# Antibody variants against an Acidilobus DNA binding domain protein

The target was the methylated-DNA-[protein]-cysteine S-methyltransferase DNA binding domain-containing protein from Acidilobus.

Target sequence, possibly a single domain: MTQRAVEEMVYEAVKRIPRGKVTTYGAIAKALGISPRAVARALSKNPRPIEVPCHRVVMSNGRLGGYSFGGPEAKRRLLESEGVRFDKSGRVLKEHIIRDLSIDKNL

Starting antibody Fv, with each chain numbered sequentially: VH: QVQLVQSGAEVKKPGASVKVSCKASGYTSTFYIDHWVRQAPGQGLEWMGRIIVLIGYAKYAPRLQDRVTMTRDTSTSTVYMELSSLRSEDTAVYYCARSLFFDHLAYWGQGTTVTVSS VL: DVVMTQSPLSLPVTLGQPASISCKSSQSLVFTKGTNELHWFQQRPGQSPRRLIYKASNRSSGVPDRFSGSGSGTDFTLKISRVEAEDVGVYYCMQSLQIPYTFGQGTRLEIK

Predicted complex (target, then binder):
Amino acid sequence: MTQRAVEEMVYEAVKRIPRGKVTTYGAIAKALGISPRAVARALSKNPRPIEVPCHRVVMSNGRLGGYSFGGPEAKRRLLESEGVRFDKSGRVLKEHIIRDLSIDKNL
Amino acid sequence: QVQLVQSGAEVKKPGASVKVSCKASGYTSTFYIDHWVRQAPGQGLEWMGRIIVLIGYAKYAPRLQDRVTMTRDTSTSTVYMELSSLRSEDTAVYYCARSLFFDHLAYWGQGTTVTVSS
Amino acid sequence: DVVMTQSPLSLPVTLGQPASISCKSSQSLVFTKGTNELHWFQQRPGQSPRRLIYKASNRSSGVPDRFSGSGSGTDFTLKISRVEAEDVGVYYCMQSLQIPYTFGQGTRLEIK
């Protein structure tokens, strides 16, 4: 499987995450049968911020991780504008996190 | 319904800088990507760069990236393009354009003529 | 850089007749399955560009249905089913797959 094919699968999966929700690198990795590192690499190369909403992908513990388009501060700002809320330690509240993408095949 | 209104014509000397503004009316808090495109007299269109308005993150055409800066002021719904070290070949009409969520330049400003002459 | 090549560069057309403009890219413009990052713009004399078609085949709001876009990958076409006097101007294709975004050279449409 080519690097481009992996990127396309990741971008298609991320496009399905609705406004006001996030998922995790691990959840995408599990759904696609690839490593979380491969997911992170594909998202770091995302040429279309916003259309491919890579800002909606966070770490399993709810921390933001990186964001190629202005770092975690920009990522937080985008998520807050979508109604995502954070706890005092800067983690996305659990109610916004989708952890199992295989359940909602109709996204 | 969305209008992009640009600042007026500029006459500059080589080596100077120019800063063109683009103000949106009917502006909302939706995600916008604003672009700058220029057109030299009798020539085609050249894309210069884009800015993600909400977060202020910009990407530029590589051949201009050392001379162009794009910024925004969310309080006035205004985006700016500044081009430094002007040359006569920078004489052009400069357009701002806006994409909603994706890079397809749905709305265009009226253009700003910048003339660089010695 | 992705090179965008339009043909013809000059297109004289009889009023009421169809017109067709080709745009070819130096590489595929497919971003993800079913999406082509190719857009068409019209620039009437003395005016700003106006988007006609986005993502190869989607007509912008307010654009007459005599305009249509088609194609995929590297080969794209803009068609005007019946040219009207107001269609005079220069037509550009643009790719938005890779920075820098690039335009074709333009096709000047004139009424014979």

All structures and effects here came from comparing computed predictions, and none was measured.

## 1. Light 55

The first variant changed light lysine 55 to histidine, and its predicted grip on the target loosened. Neither it nor the starting design settled into a reliable pose, so no contact could explain the cost of this CDR-L2 swap. The start remained the running best.

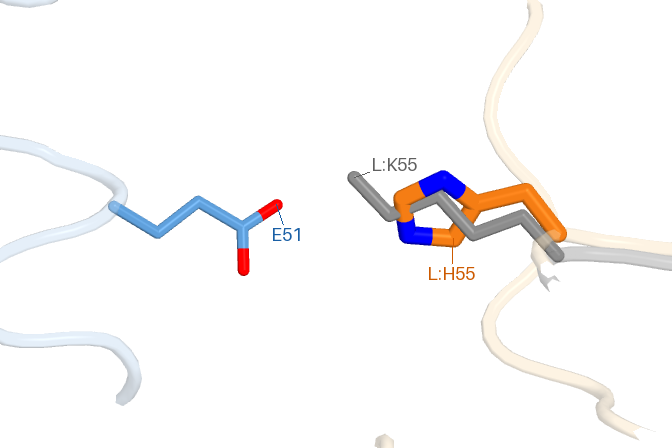
Light lysine 55 to histidine is shown with target Glu51, with the old side chain gray, the new one orange and the target blue. Here and below, any dashes link polar atoms that lie close in one sampled model; a bond that most other predictions lack is treated as absent in the text.

## 2. Heavy 54 and light 37

With heavy leucine 54 to glutamine and light glutamate 37 to tyrosine, modelled engagement fell below that of the running best. The swaps made CDR-H2 more polar and took a negative charge from CDR-L1. The pose was still uncertain, and neither swap could be singled out.

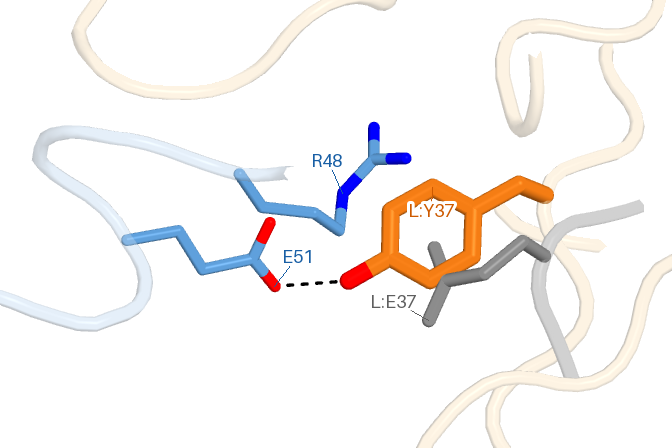
Light glutamate 37 to tyrosine is shown with target Arg48 and Glu51.

## 3. Heavy 57 and light 33

Heavy tyrosine 57 to tryptophan, paired with light lysine 33 to tyrosine, was computed to be unfavorable for binding. The added aromatic bulk in CDR-H2 and CDR-L1 produced no dependable pose from which to read a cause.

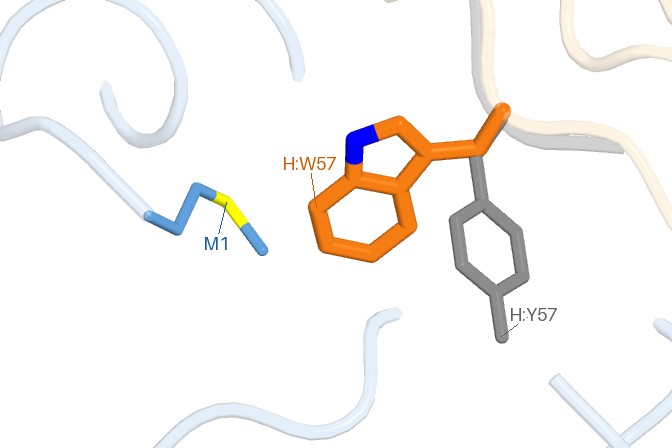
Heavy tyrosine 57 to tryptophan is shown with target Met1, with the old binder laid onto the new pose.

## 4. Heavy 101

The predicted affinity conferred by heavy phenylalanine 101 to glycine far exceeded that of the running best. The antibody now took a well-defined pose, in which heavy Gly101 of CDR-H3 only grazed target Ile50 and Glu51. Since glycine offered so little contact itself, the gain probably came from removing a ring that had obstructed the fit. This variant became the running best.

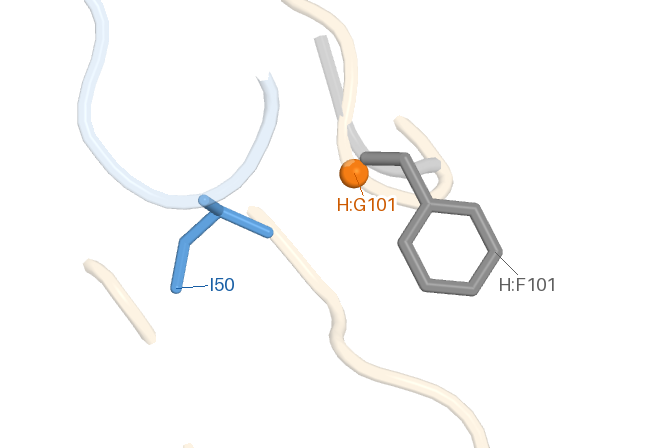
Heavy phenylalanine 101 to glycine is shown with target Ile50.

## 5. Heavy 52

What heavy isoleucine 52 to alanine did to predicted binding was weaken it greatly. In CDR-H2, the isoleucine had rested against target Pro49 and Ile50, and without it the pose became uncertain. Alanine's methyl group was probably too short to cover this nonpolar patch on a target loop.

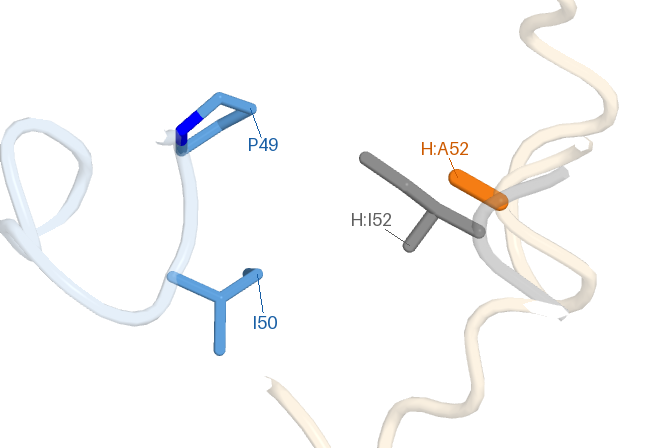
Heavy isoleucine 52 to alanine is shown with target Pro49 and Ile50.

## 6. Heavy 102

Relative to the running best, heavy phenylalanine 102 to histidine made a roughly equivalent predicted binder. The new CDR-H3 ring kept the old one's packing against target Glu51 and added a hydrogen bond to it, while heavy His104 also gained a bond to that glutamate. However, light Lys55 came close to target Lys15, and repulsion between their positive charges may have offset the gains. The swap was not kept.

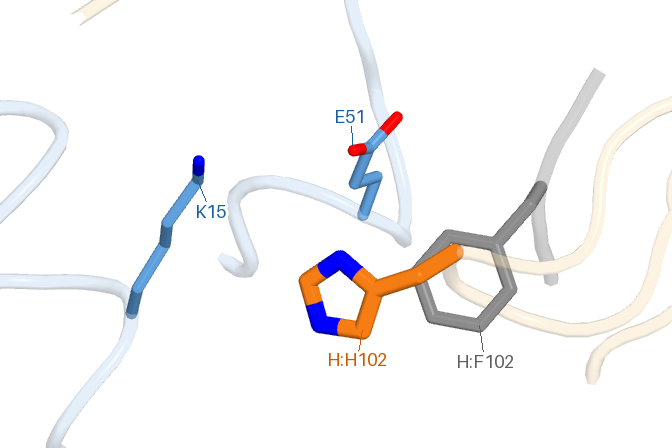
Heavy phenylalanine 102 to histidine is shown with target Lys15 and Glu51.

## 7. Heavy 54 and light 96

The antibody was altered by heavy leucine 54 to tryptophan and light serine 96 to glutamate, and its modelled grip loosened sharply. Heavy Leu54 had lain against Arg77 and Leu78 on a target helix, while light Ser96 in CDR-L3 had made a backbone hydrogen bond to target Arg48. No reliable pose survived. Either larger side chain could have crowded its site.

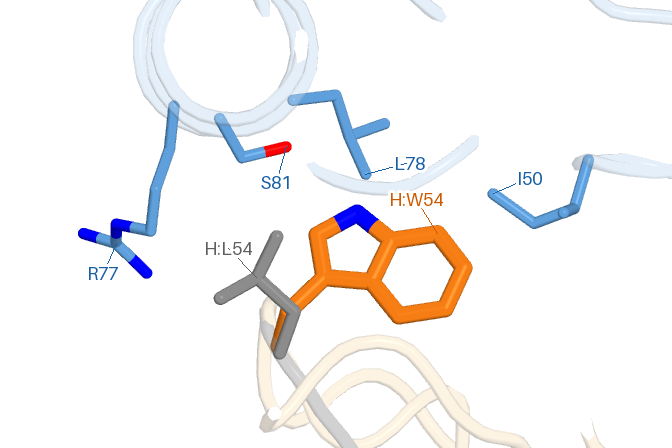
Heavy leucine 54 to tryptophan is shown with target Ile50, Arg77, Leu78 and Ser81, with the variant laid onto the earlier design's pose.

## 8. Heavy 57 and light 31

Under heavy tyrosine 57 to arginine and light phenylalanine 31 to tyrosine, predicted engagement was greatly reduced. Heavy Tyr57 had leaned on target Phe69. Light Phe31 in CDR-L1 had nestled among target Tyr11, Pro47, Arg48 and Val52, with a backbone hydrogen bond to target Arg4. The variant could not be placed with confidence, perhaps because arginine gave up aromatic packing, or because the added hydroxyl fitted poorly in a snug site.

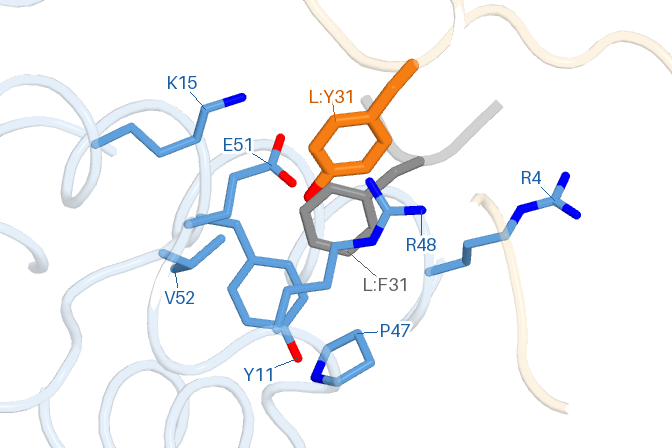
Light phenylalanine 31 to tyrosine is shown with target residues including Arg4, Tyr11, Pro47, Arg48 and Val52.

## 9. Light 32 and light 55

Light threonine 32 to glutamate with light lysine 55 to tyrosine was strongly unfavorable for computed binding. The threonine had touched and hydrogen-bonded to target Glu12, and the lysine had formed a salt bridge with target Glu51. Afterward the pose was unresolved. Placing an acid near one target glutamate while withdrawing a positive charge from another plausibly spoiled the charge match.

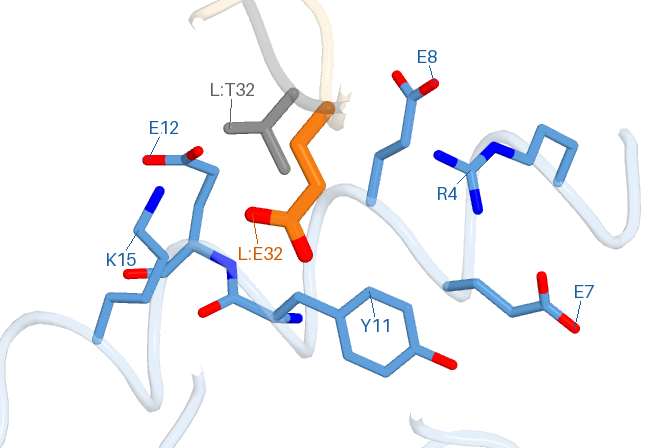
Light threonine 32 to glutamate is shown with target residues including Glu8, Tyr11 and Glu12, with the variant laid onto the earlier design's pose.

## 10. Heavy 57

The affinity expected from heavy tyrosine 57 to isoleucine trailed far behind that of the running best. Removing the ring that had met target Phe69 was enough by itself to unsettle the pose. Isoleucine is hydrophobic too, so the site seemed to need the reach or flat face of tyrosine.

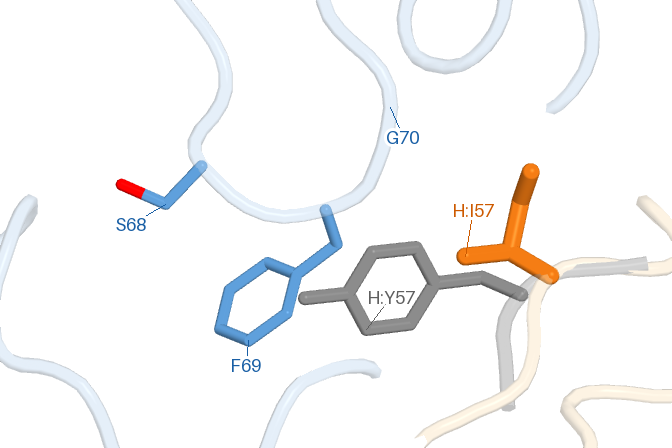
Heavy tyrosine 57 to isoleucine is shown with target Ser68, Phe69 and Gly70.

## 11. Heavy 103 and light 55

Together, heavy aspartate 103 to asparagine and light lysine 55 to tyrosine weakened predicted binding. Heavy 103 in CDR-H3 stayed peripheral, brushing target Arg48 before the swap and target Glu51 as well after it. At light 55, the salt bridge with target Glu51 gave way to a hydrogen bond. Lost charge attraction was the likelier cause, though the pairing left that unproven.

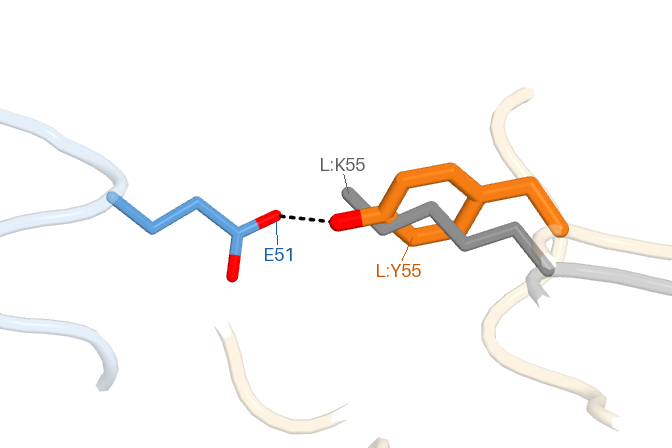
Light lysine 55 to tyrosine is shown with target Glu51.

## 12. Heavy 31 and heavy 102

Compared with the running best, heavy phenylalanine 31 to leucine and heavy phenylalanine 102 to serine made a far better predicted binder. In CDR-H1, leucine kept the ring's contacts with target Ile50 and Glu82 and also reached target Leu78. Heavy Ser102 still sat against target Glu51, to which heavy His104 gained a hydrogen bond.

Branched leucine may have fitted better between the target's aliphatic side chains, and small serine may have given CDR-H3 room to settle. Neither swap was tried alone, and both were carried forward.

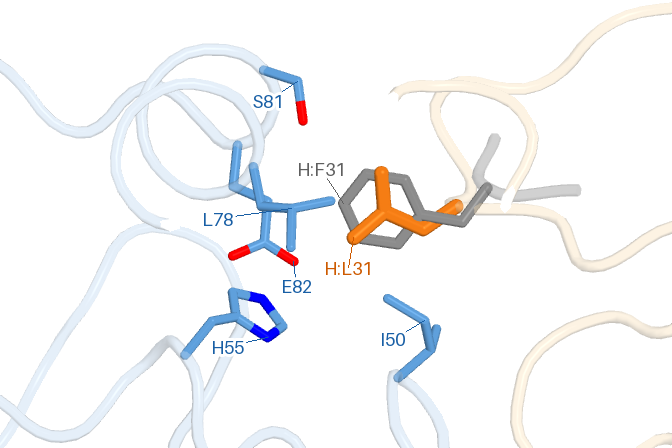
Heavy phenylalanine 31 to leucine is shown with target Ile50, His55, Leu78, Ser81 and Glu82.

## 13. Heavy 54 and heavy 106

This variant changed heavy leucine 54 to isoleucine and heavy alanine 106 to leucine, and its computed grip slackened. Isoleucine, which branches closer to the backbone, kept the packing against target Leu78 but lost that against target Arg77. This may explain the decline. Heavy 106 in CDR-H3 had no consistent target contact in either form, although an indirect effect remained possible.

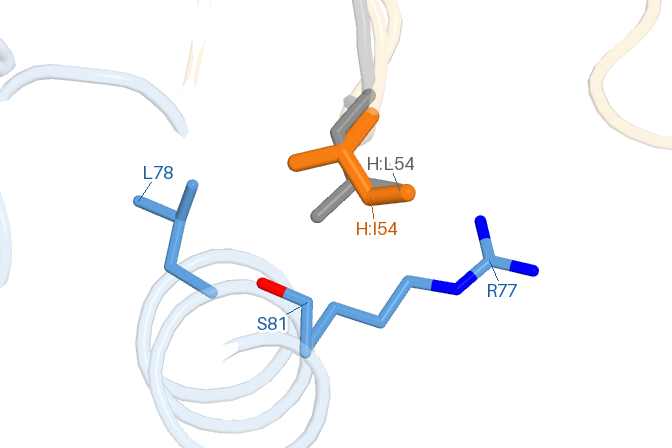
Heavy leucine 54 to isoleucine is shown with target Arg77, Leu78 and Ser81.

## 14. Heavy 29 and heavy 54

With heavy serine 29 to aspartate and heavy leucine 54 to glutamate, modelled engagement improved on the running best. Heavy Asp29 in CDR-H1 retained a backbone hydrogen bond to target Arg19 and now also packed against it. Where leucine had offered only packing, heavy Glu54 formed a salt bridge and a backbone hydrogen bond with target Arg77, while lying against target Leu78 and Ser81.

Each swap set an acid beside a target arginine, so complementary charge was a reasonable explanation, though their shares were unknown. Both entered the running best.

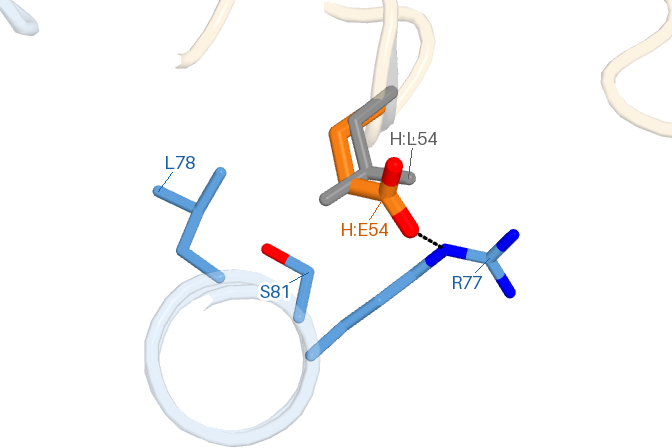
Heavy leucine 54 to glutamate is shown with target Arg77, Leu78 and Ser81.

## 15. Heavy 54

Heavy glutamate 54 to proline was predicted to be highly unfavorable for binding. Proline touched only target Leu78, giving up the bonds to target Arg77 and the contact with target Ser81. Neighboring heavy Ile55 also lost its packing against that arginine. Besides removing the charge, proline may have distorted CDR-H2 with its rigid ring.

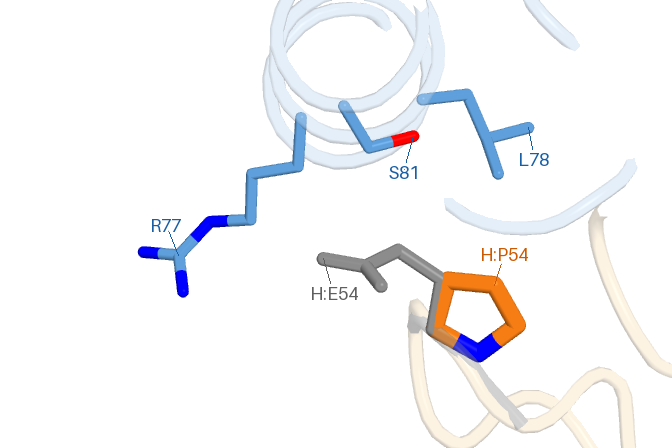
Heavy glutamate 54 to proline is shown with target Arg77, Leu78 and Ser81.

## 16. Heavy 101 and light 37

The computed affinity with heavy glycine 101 to threonine and light glutamate 37 to isoleucine about equalled that of the running best. Like glycine, threonine only skimmed target Ile50 and Glu51, suggesting room for a modest side chain. Light Ile37 kept the packing against target Arg48 but shed both the salt bridge to it and the like-charge approach to target Glu51. The lost attraction and relieved repulsion may have cancelled. Neither swap was kept.

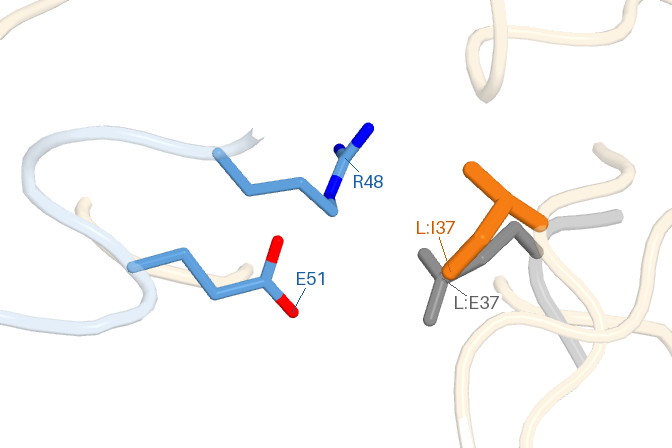
Light glutamate 37 to isoleucine is shown with target Arg48 and Glu51.

## 17. Light 97

Light leucine 97 to glutamine gave a binder predicted to be on a par with the running best. The leucine in CDR-L3 had scarcely reached target Arg48, whereas glutamine made backbone and side-chain hydrogen bonds with it. Heavy His104 meanwhile lost its own bond to that arginine, so the variant apparently just exchanged partners. The running best stood.

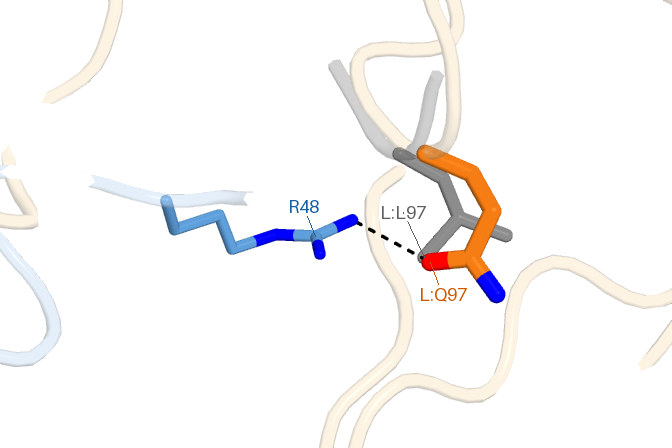
Light leucine 97 to glutamine is shown with target Arg48.

## The best design and what the target favored

Variant 14 was the overall best, with a confidently modelled interface and far better predicted binding than the start. Its swaps all lay in the heavy chain: serine 29 to aspartate, phenylalanine 31 to leucine, leucine 54 to glutamate, phenylalanine 101 to glycine and phenylalanine 102 to serine.

Final sequence: VH: QVQLVQSGAEVKKPGASVKVSCKASGYTDTLYIDHWVRQAPGQGLEWMGRIIVEIGYAKYAPRLQDRVTMTRDTSTSTVYMELSSLRSEDTAVYYCARSLGSDHLAYWGQGTTVTVSS VL: DVVMTQSPLSLPVTLGQPASISCKSSQSLVFTKGTNELHWFQQRPGQSPRRLIYKASNRSSGVPDRFSGSGSGTDFTLKISRVEAEDVGVYYCMQSLQIPYTFGQGTRLEIK

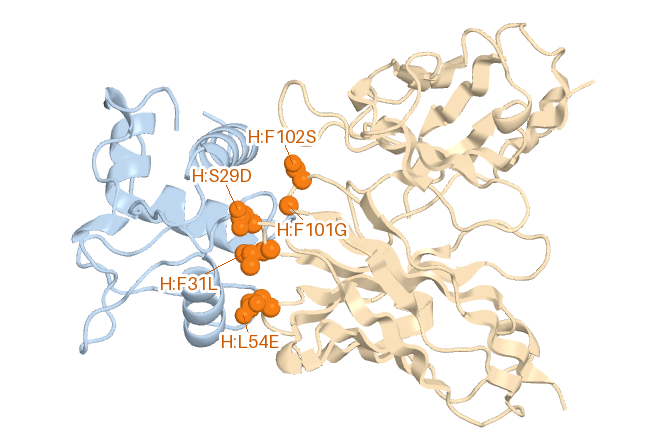
The whole final complex is shown with the target pale blue, the binder pale orange and the side chains that differ from the start as orange spheres.

The predictions favored aliphatic side chains over target Pro49, Ile50 and Leu78, supplied by heavy Leu31, Ile33, Ile52 and Ile55. Aromatic rings suited other sites, with heavy Tyr57 against target Phe69 and light Phe31 among target Tyr11, Pro47, Arg48 and Val52.

Around that packing, they favored polar partners for the target's charges. Acidic heavy Asp29 and Glu54 faced target Arg19 and Arg77, basic light Lys55 met target Glu51, and neutral light Thr32 bonded to target Glu12. Small residues at heavy 101 and 102 accompanied hydrogen bonds from heavy His104 to target Arg48 and Glu51. Light Glu37 and Ser96 also held that arginine, although the salt bridge from light 37 appeared replaceable.

The clearest things to avoid, each predicted from a lone swap, were phenylalanine at heavy 101, alanine at heavy 52, isoleucine at heavy 57 and proline at heavy 54. Every variant lacking light Lys55 also fared worse, and paired swaps cast doubt on tryptophan at heavy 54 and an acid at light 32. Added hydrogen bonds brought no clear predicted gain when they came with a nearby repulsion or the loss of an existing bond.